Target, an HPr family phosphocarrier protein from a Planctomycetota bacterium: MEVERTVTVSNKYGLHARASTVLVKTATQYESDVRLGREGGDDFVDAKSILGIMSMGAECGANLCLKAEGADATDALDAISDLFKRKFDEE

Starting nanobody, with sequential numbering as for the target: EVQLLESGGGLVQPGGSLRLSCAASGRTFSNIVIGWFRQAPGKGREFVATIRWSDGRTYYGDSVKGRFTISRDNSKNTAYLQMNSLRAEDTAVYYCAAHEIRKGGENVGADSEYWGQGTQVTVSS

In silico complex, binder last:
Amino acid sequence: MEVERTVTVSNKYGLHARASTVLVKTATQYESDVRLGREGGDDFVDAKSILGIMSMGAECGANLCLKAEGADATDALDAISDLFKRKFDEE
Amino acid sequence: EVQLLESGGGLVQPGGSLRLSCAASGRTFSNIVIGWFRQAPGKGREFVATIRWSDGRTYYGDSVKGRFTISRDNSKNTAYLQMNSLRAEDTAVYYCAAHEIRKGGENVGADSEYWGQGTQVTVSS
């Protein structure tokens, strides 16, 4: 079963190298497949790939769609949503 | 399948320049990201630069911004990393990587990322 969430990038520097590393580290703790794309967009990257995440160029204010599929998908998106809520502990 | 072949590494003096190449083969590149990472002895892997193949947009790590330039040549399926003003701290094995961007209905959990074998860059007087 696929789970979806919308998150907003609210940390000042967006999904730059450090924030992207933290996101990947969190996502890789879960067995589920986790995807990240722009809200309303059709292109998705693997949230366990720093290269994919960086390529989105998501800046502060961007709205992103998270998708996860697997036994722990809800737990994965809860953890990742919390990162966005905490602004990746940058502010 | 995508295969990546790095070249261009070597020994250079501080302040010098090198150009790394990453030749990609296999599937046609329509929706892919190519990037570079580096790993110095005793340190973790560090993101260096990436280029989105579809539109050529580039992104850089903070430690190399302004000194390194990533580019592409679509006719040769090759990405380049031009490294200028090299410092001792840039000494590392540099890895090329590729990530396939997938459509929303496609499975992203299968082999969507590929890595090269690495090329050594040494900056020493």

All structures and binding outcomes here are predictions from modelled interfaces, not measurements.

## Candidate 1

Gly104Arg + Ala110Gly changed the nanobody's CDR3. Gly104 had hydrogen-bonded through its backbone to target Arg35 and Asp42, while Ala110 had no stable contact. The modelled interface improved, and this became the working design. Arg104 kept the backbone pairing with target Asp42 and added a salt bridge to Glu4, a hydrogen bond to the Gly41 backbone and packing against Phe44. These probably outweighed its proximity to the target's positive Lys67, although Gly110 may also have contributed.

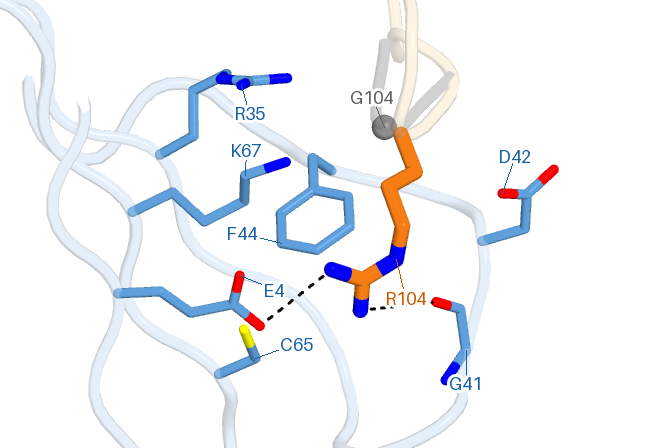
Gly104Arg near target Glu4, Asp42 and Phe44, with the old side chain gray, the new one orange and target residues blue. These views use one predicted model apiece and draw its polar contacts as dashes; a bond that most other predictions lack is treated as absent in the text.

## Candidate 2

Phe29Leu + Asn107Pro + Val108Leu + Glu113Gly altered CDR1 and CDR3. Val108 had rested against target Asp33 and Arg35, Glu113 had hydrogen-bonded to target Ser49, and the other two had no lasting contacts. Predicted affinity was essentially unchanged, so the working design stayed. Leu108 spread across target Glu2, Arg35 and Lys67 to Glu69, but Gly113 lost the Ser49 bond. Gains and losses may have cancelled.

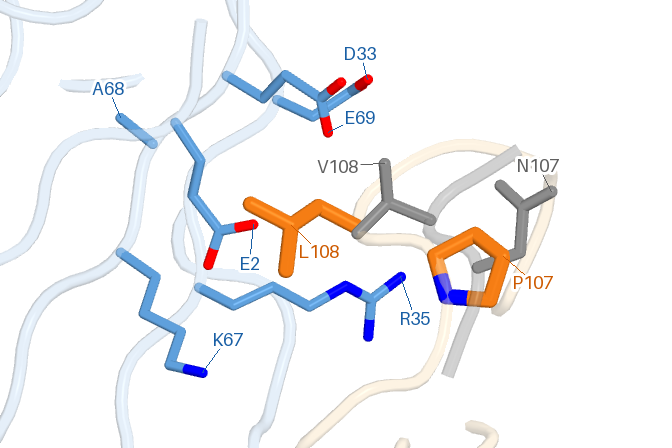
Val108Leu + Asn107Pro near target Glu2, Arg35 and Glu69.

## Candidate 3

In CDR3, Ile101Leu + Lys103Thr + Ser112Pro + Glu113Asp replaced two residues facing the target's acidic Asp42–Asp43 loop, including the lysine salt-bridged to Asp43. Ser112 had grazed target Asp46, and Glu113 had bonded to target Ser49. The modelled interface deteriorated sharply, and the set was dropped. No reliable binding arrangement emerged, leaving the lost lysine charge and the proline's backbone constraint as suspects only.

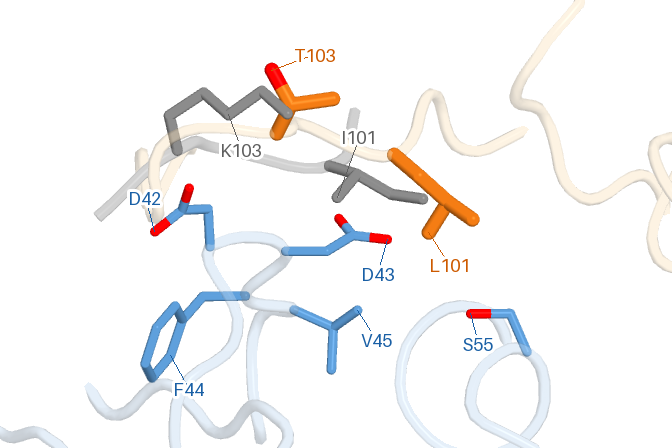
Ile101Leu + Lys103Thr with target Asp42, Asp43 and Phe44.

## Candidate 4

Tyr59Gln + Arg104Tyr exchanged a CDR2 ring lying on target Met54, Ser55 and Gly57, and the arginine paired with target Glu4. Predicted affinity decreased, and neither was kept. Gln59 only brushed its patch, while Tyr104 hydrogen-bonded to target Glu2 but lacked the salt bridge. Reduced packing, lost charge or both could have been responsible.

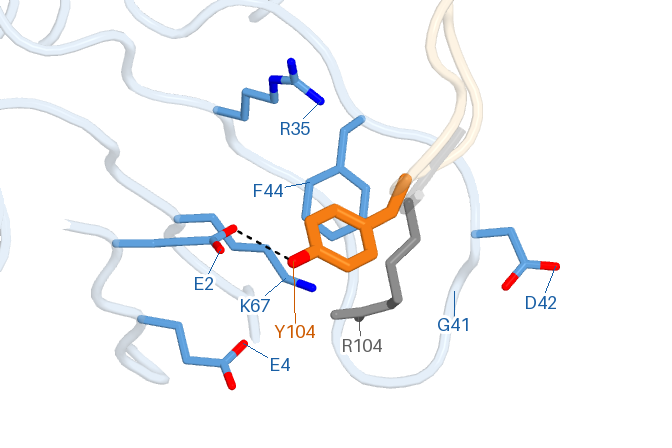
Arg104Tyr near target Glu2, Glu4, Phe44 and Lys67.

## Candidate 5

Arg102Gly + Arg104His replaced two CDR3 arginines, the first paired backbone to backbone with target Phe44, the second engaging target Glu4, Gly41 and Asp42. A large decrease in predicted affinity ruled the pair out. Gly102 preserved the backbone bond, but His104 lost those three partners while bonding to target Lys67. A shorter, mostly neutral side chain probably suited this acidic area less well, and glycine may have loosened the loop.

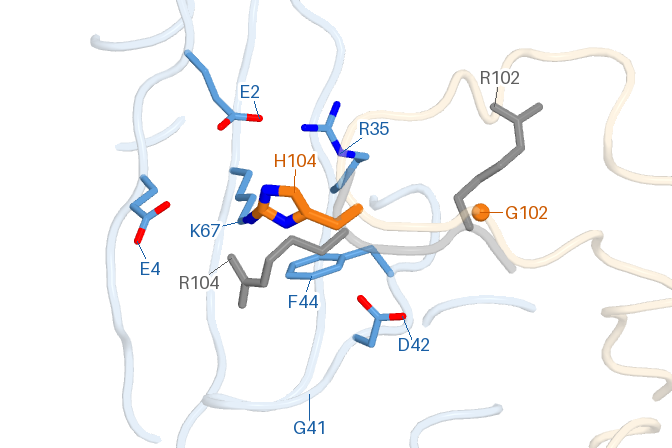
Arg104His + Arg102Gly with target Glu4, Asp42, Phe44 and Lys67.

## Candidate 6

Ile34Leu + Glu100Arg + Ile101Val + Val108Pro combined a CDR1 mutation with three in CDR3. Ile34 had skimmed target Leu51, Glu100 had no steady partner, Ile101 had leaned on target Asp43, and Val108 on target Asp33 and Arg35. Predicted affinity increased, making this the working design. Direct contacts changed little: Arg100 grazed target Phe44, Val101 stayed on Asp43 and Pro108 on Asp33. Nanobody Arg104 gained a backbone hydrogen bond to target Lys67. A more positive, stiffer loop may have helped, but no mutation was isolated.

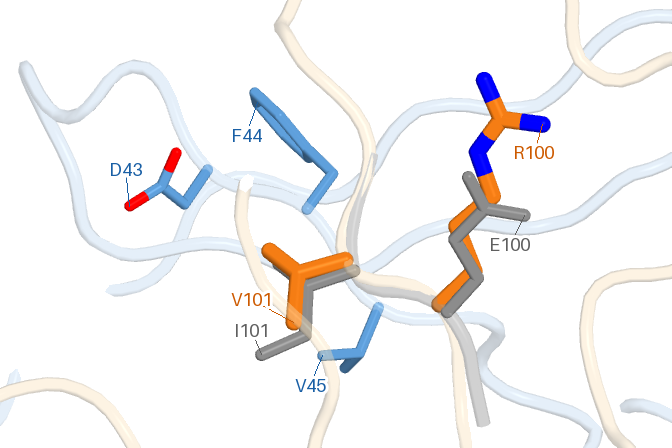
Ile101Val + Glu100Arg beside target Asp43, Phe44 and Val45.

## Candidate 7

Ile32Tyr + Asn107Pro changed a CDR1 and a CDR3 residue, neither in steady contact with the target. The modelled interface improved, and both mutations joined the working design. Tyr32 remained out of contact, while the Pro107 backbone hydrogen-bonded to target Arg35. Nanobody Arg102 gained a salt bridge to target Asp33, and Pro108 reached target Glu69. Consecutive prolines may have shaped the loop favorably, though Pro107 had brought no net gain in candidate 2's different setting.

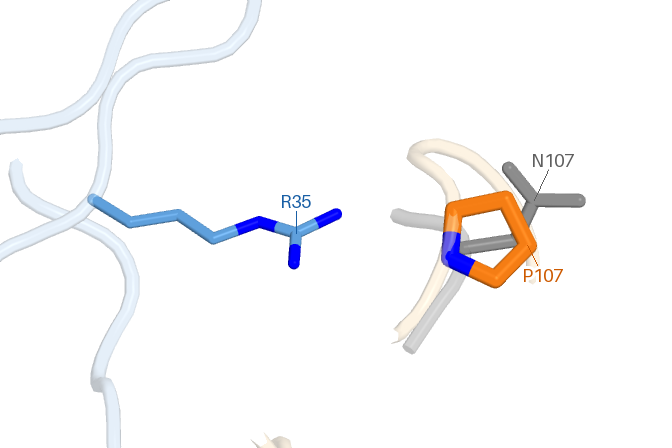
Asn107Pro beside target Arg35.

## Candidate 8

Phe29Leu + Asp111Ser, in CDR1 and CDR3, also involved residues without stable target contacts. Predicted affinity held level, and the working design was retained. Neither replacement found a partner, consistent with tolerant positions outside the contact surface.

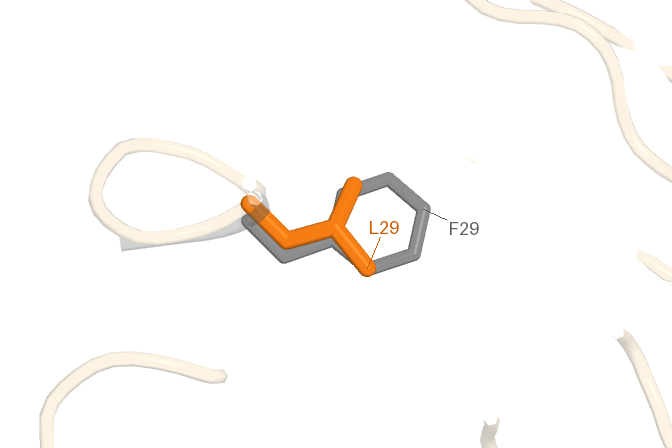
Phe29Leu, with no target residue near enough to draw.

## Candidate 9

Arg102Lys + Arg104Asn replaced the CDR3 arginines salt-bridged to target Asp33 and Glu4, respectively. The modelled interface deteriorated, so the arginines stayed. Both new residues maintained backbone pairing, and Asn104 bonded to target Lys67, but both salt bridges vanished. Backbone bonds alone apparently did not compensate, and lysine's charge did not reproduce arginine's contact.

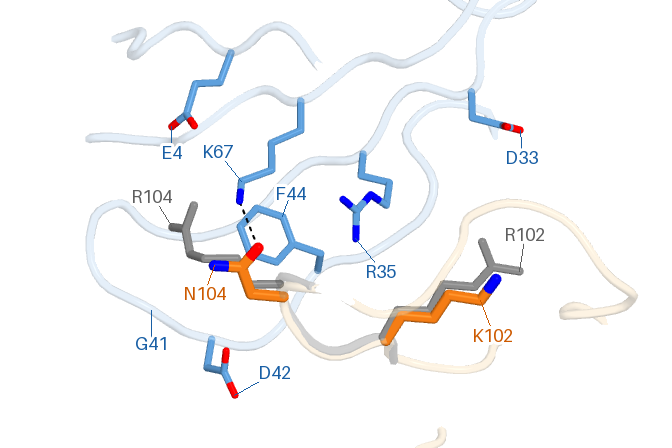
Arg104Asn + Arg102Lys with target Glu4, Asp33, Asp42 and Phe44.

## Candidate 10

Val33Tyr + Lys103Asn changed a CDR1 valine nestled against target Leu51 and Ser55, and the CDR3 lysine now bridging target Asp42 and Asp43. Predicted affinity decreased steeply, and the pair was discarded. Tyr33 touched target Val45 instead of Leu51, and Asn103 made only glancing contacts. Lost hydrophobic fit and lost charge pairing were both plausible causes.

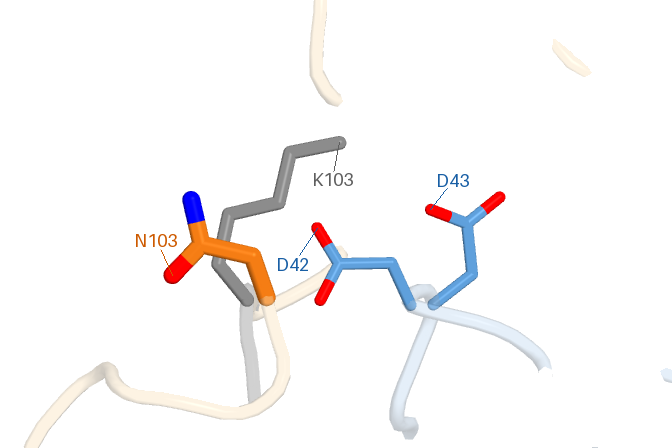
Lys103Asn beside target Asp42 and Asp43.

## Candidate 11

Val33Tyr + Gly35Arg + Arg102Phe + Glu106Tyr placed large side chains in CDR1 and CDR3. Val33 and, faintly, Gly35 had touched target Leu51. Arg102 had paired with target Asp33 and Phe44, and the Glu106 backbone with target Arg35. The modelled interface deteriorated severely, and nothing was carried forward. The complex could not be placed with confidence, so crowding around target Leu51 remained only a possible explanation.

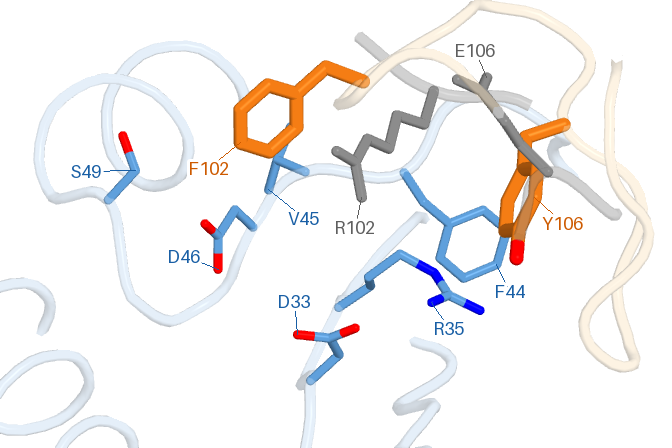
Arg102Phe + Glu106Tyr with target Asp33, Arg35 and Phe44.

## Candidate 12

Val33Tyr + Arg104His revisited the valine on target Leu51 and the arginine reaching target Glu4. Predicted affinity decreased greatly, leaving the working design in place. Tyr33 again missed target Leu51. His104 bonded to target Asp42 and Lys67 but lost Glu4, Gly41 and Phe44. Both mutations had appeared in other poor combinations, so either could have been costly.

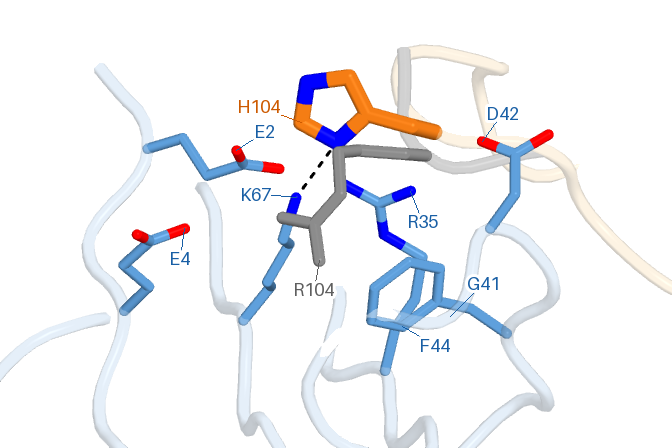
Arg104His near target Glu4, Asp42 and Lys67.

## Candidate 13

Val101Lys + Pro108Tyr altered CDR3 residues that had rested on target Asp43 and on target Asp33 and Glu69, respectively. The modelled interface was about as good as before, and the pair was not adopted. Lys101 formed a salt bridge to target Asp43, and Tyr108 hydrogen-bonded to target Glu2. However, nanobody Arg102 lost its bridge to target Asp33, suggesting that contacts had been traded with no net benefit.

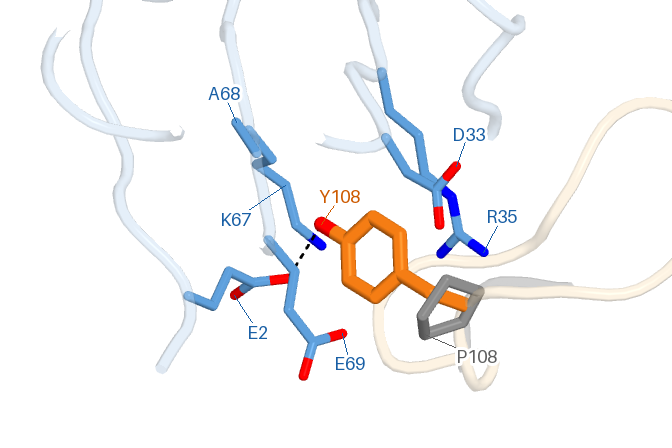
Pro108Tyr near target Glu2, Asp33, Arg35 and Glu69.

## Candidate 14

His99Tyr + Arg100Glu + Arg102Lys + Arg104Gly reworked CDR3. His99 had packed among target Val45, Asp46, Leu51 and Gly52, hydrogen-bonding to Ser49 and the Asp46 backbone. The arginines had grazed target Phe44 and bridged Asp33 and Glu4, respectively. The modelled interface deteriorated markedly, and the set was rejected. Tyr99 lacked the Ser49 bond, Glu100 had no partner, and both salt bridges disappeared. Stripping positive charge from a loop facing so many carboxylates probably contributed.

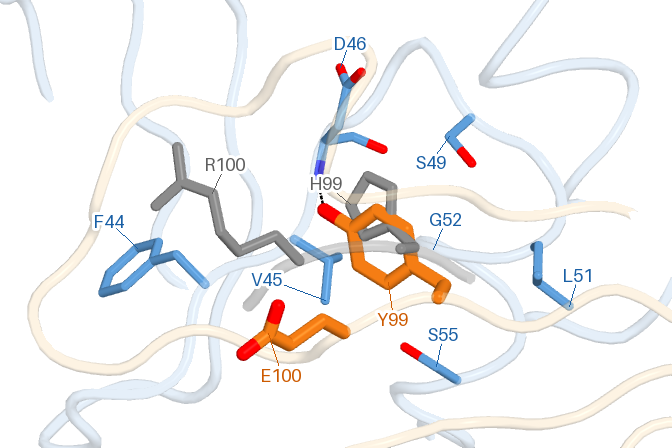
His99Tyr + Arg100Glu with target Phe44, Asp46, Ser49 and Leu51.

## Candidate 15

Leu34Val + Gly35Thr + Tyr59Asn + Glu106Asp spanned all three CDRs. Leu34 and Gly35 had brushed target Leu51, Tyr59 had covered target Ser55 to Gly57, and the Glu106 backbone had bonded to target Arg35. Predicted affinity decreased substantially, so none was kept. Asp106 preserved its bond, and Asn59 traded much of the ring's packing for bonds to the target backbone. Nanobody Val33 and Phe37 lost target Leu51 and Ile50, respectively, perhaps because Thr35 disturbed the fit against the helix.

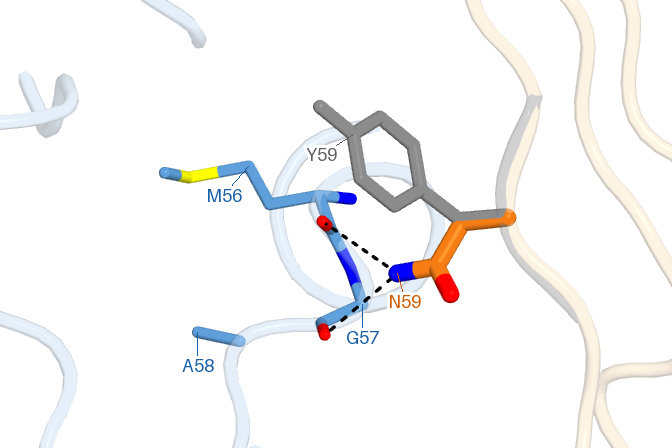
Tyr59Asn near target Met56, Gly57 and Ala58, with the old binder overlaid on the new pose.

## Candidate 16

His99Tyr + Val101Ile changed the histidine bonded to target Ser49 and restored the starting residue against target Asp43. The result was a large decrease in predicted affinity, and the working design stood. Ile101 packed as valine had, while Tyr99 kept similar packing but lost the Ser49 hydrogen bond. Since isoleucine had served in earlier working designs, tyrosine was the likelier cause, perhaps through bulk as well as the missing bond.

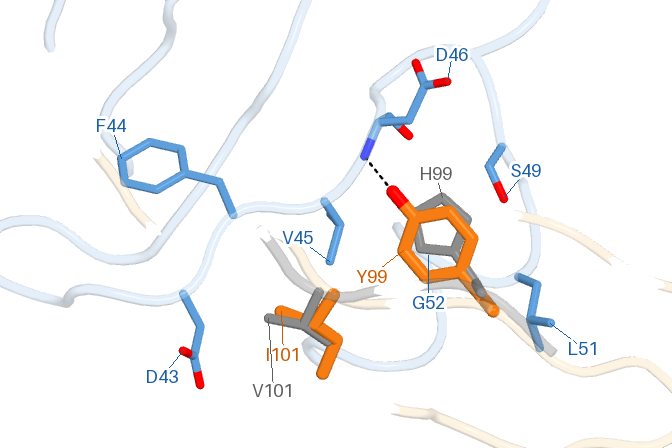
His99Tyr + Val101Ile with target Asp43, Asp46, Ser49 and Leu51.

## Candidate 17

Leu34Tyr + Thr50Ile changed a CDR1 residue skimming target Leu51 and a CDR2 residue against target Ser55. The modelled interface deteriorated, and both were set aside. Tyr34 remained marginal, while Ile50 added packing on target Leu51 and Met54. Elsewhere, nanobody Tyr59 lost target Met56 and Arg102 lost its salt bridge, so the extra bulk may have shifted the fit.

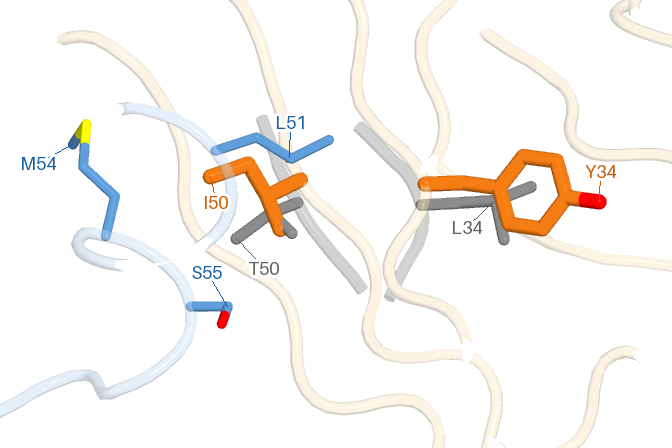
Thr50Ile + Leu34Tyr against target Leu51, Met54 and Ser55.

## Candidate 18

Gly35Arg + Arg104Thr replaced the CDR1 glycine beside target Leu51 and the CDR3 arginine contacting target Glu4, Gly41, Asp42, Phe44 and Lys67. Predicted affinity decreased drastically, and the pair was not taken up. As in candidate 11, which shared Gly35Arg, no dependable complex was obtained. A long, charged side chain may not fit beside target Leu51, though losing Arg104 could also have mattered.

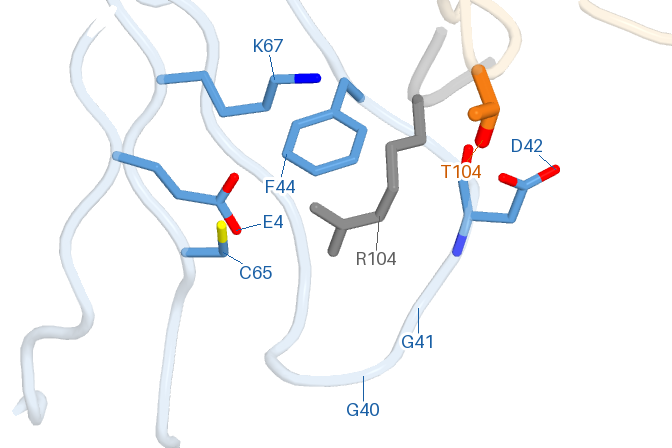
Arg104Thr near target Glu4, Asp42 and Phe44, with the variant overlaid on the earlier design's pose.

## What the predictions favor

Candidate 7 was the best design, with a confidently modelled interface and far higher predicted affinity than the start. It carried Ile32Tyr + Ile34Leu + Glu100Arg + Ile101Val + Gly104Arg + Asn107Pro + Val108Pro + Ala110Gly.

Final sequence: EVQLLESGGGLVQPGGSLRLSCAASGRTFSNYVLGWFRQAPGKGREFVATIRWSDGRTYYGDSVKGRFTISRDNSKNTAYLQMNSLRAEDTAVYYCAAHRVRKRGEPPGGDSEYWGQGTQVTVSS

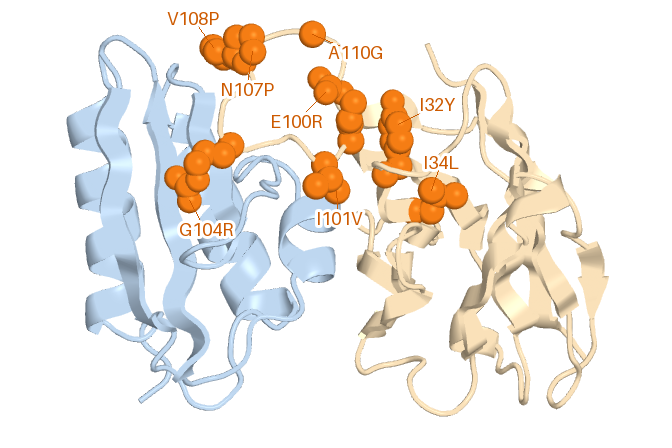
The final complex, with the target pale blue, the binder pale orange and side chains differing from the start as orange spheres.

Mutations were always combined, so individual preferences are inferences. Along the target's acidic strands and loop, the predictions favored a positive CDR3: nanobody Arg102 for target Asp33, Lys103 for Asp42 and Asp43, and Arg104 for Glu4. Backbone bonds to target Arg35, Asp42 and Phe44 supported this loop, with nanobody prolines 107 and 108 possibly holding its shape.

Against the target's Ile50–Met56 helix, they favored compact nanobody residues at Val33, Gly35 and Thr50, flanked by the aromatic rings of Phe37, Phe47 and Tyr59. Between the two regions, nanobody His99 supplied both packing and hydrogen bonds to target Asp46 and Ser49.

Nanobody positions 29, 101, 108 and 111 appeared tolerant, although extra contacts at 101 and 108 did not raise predicted affinity. The combinations to avoid were those that enlarged nanobody residues 33, 35, 50 or 99, swapped Tyr59 for a smaller polar residue, or removed the positive charge at 103 or 104.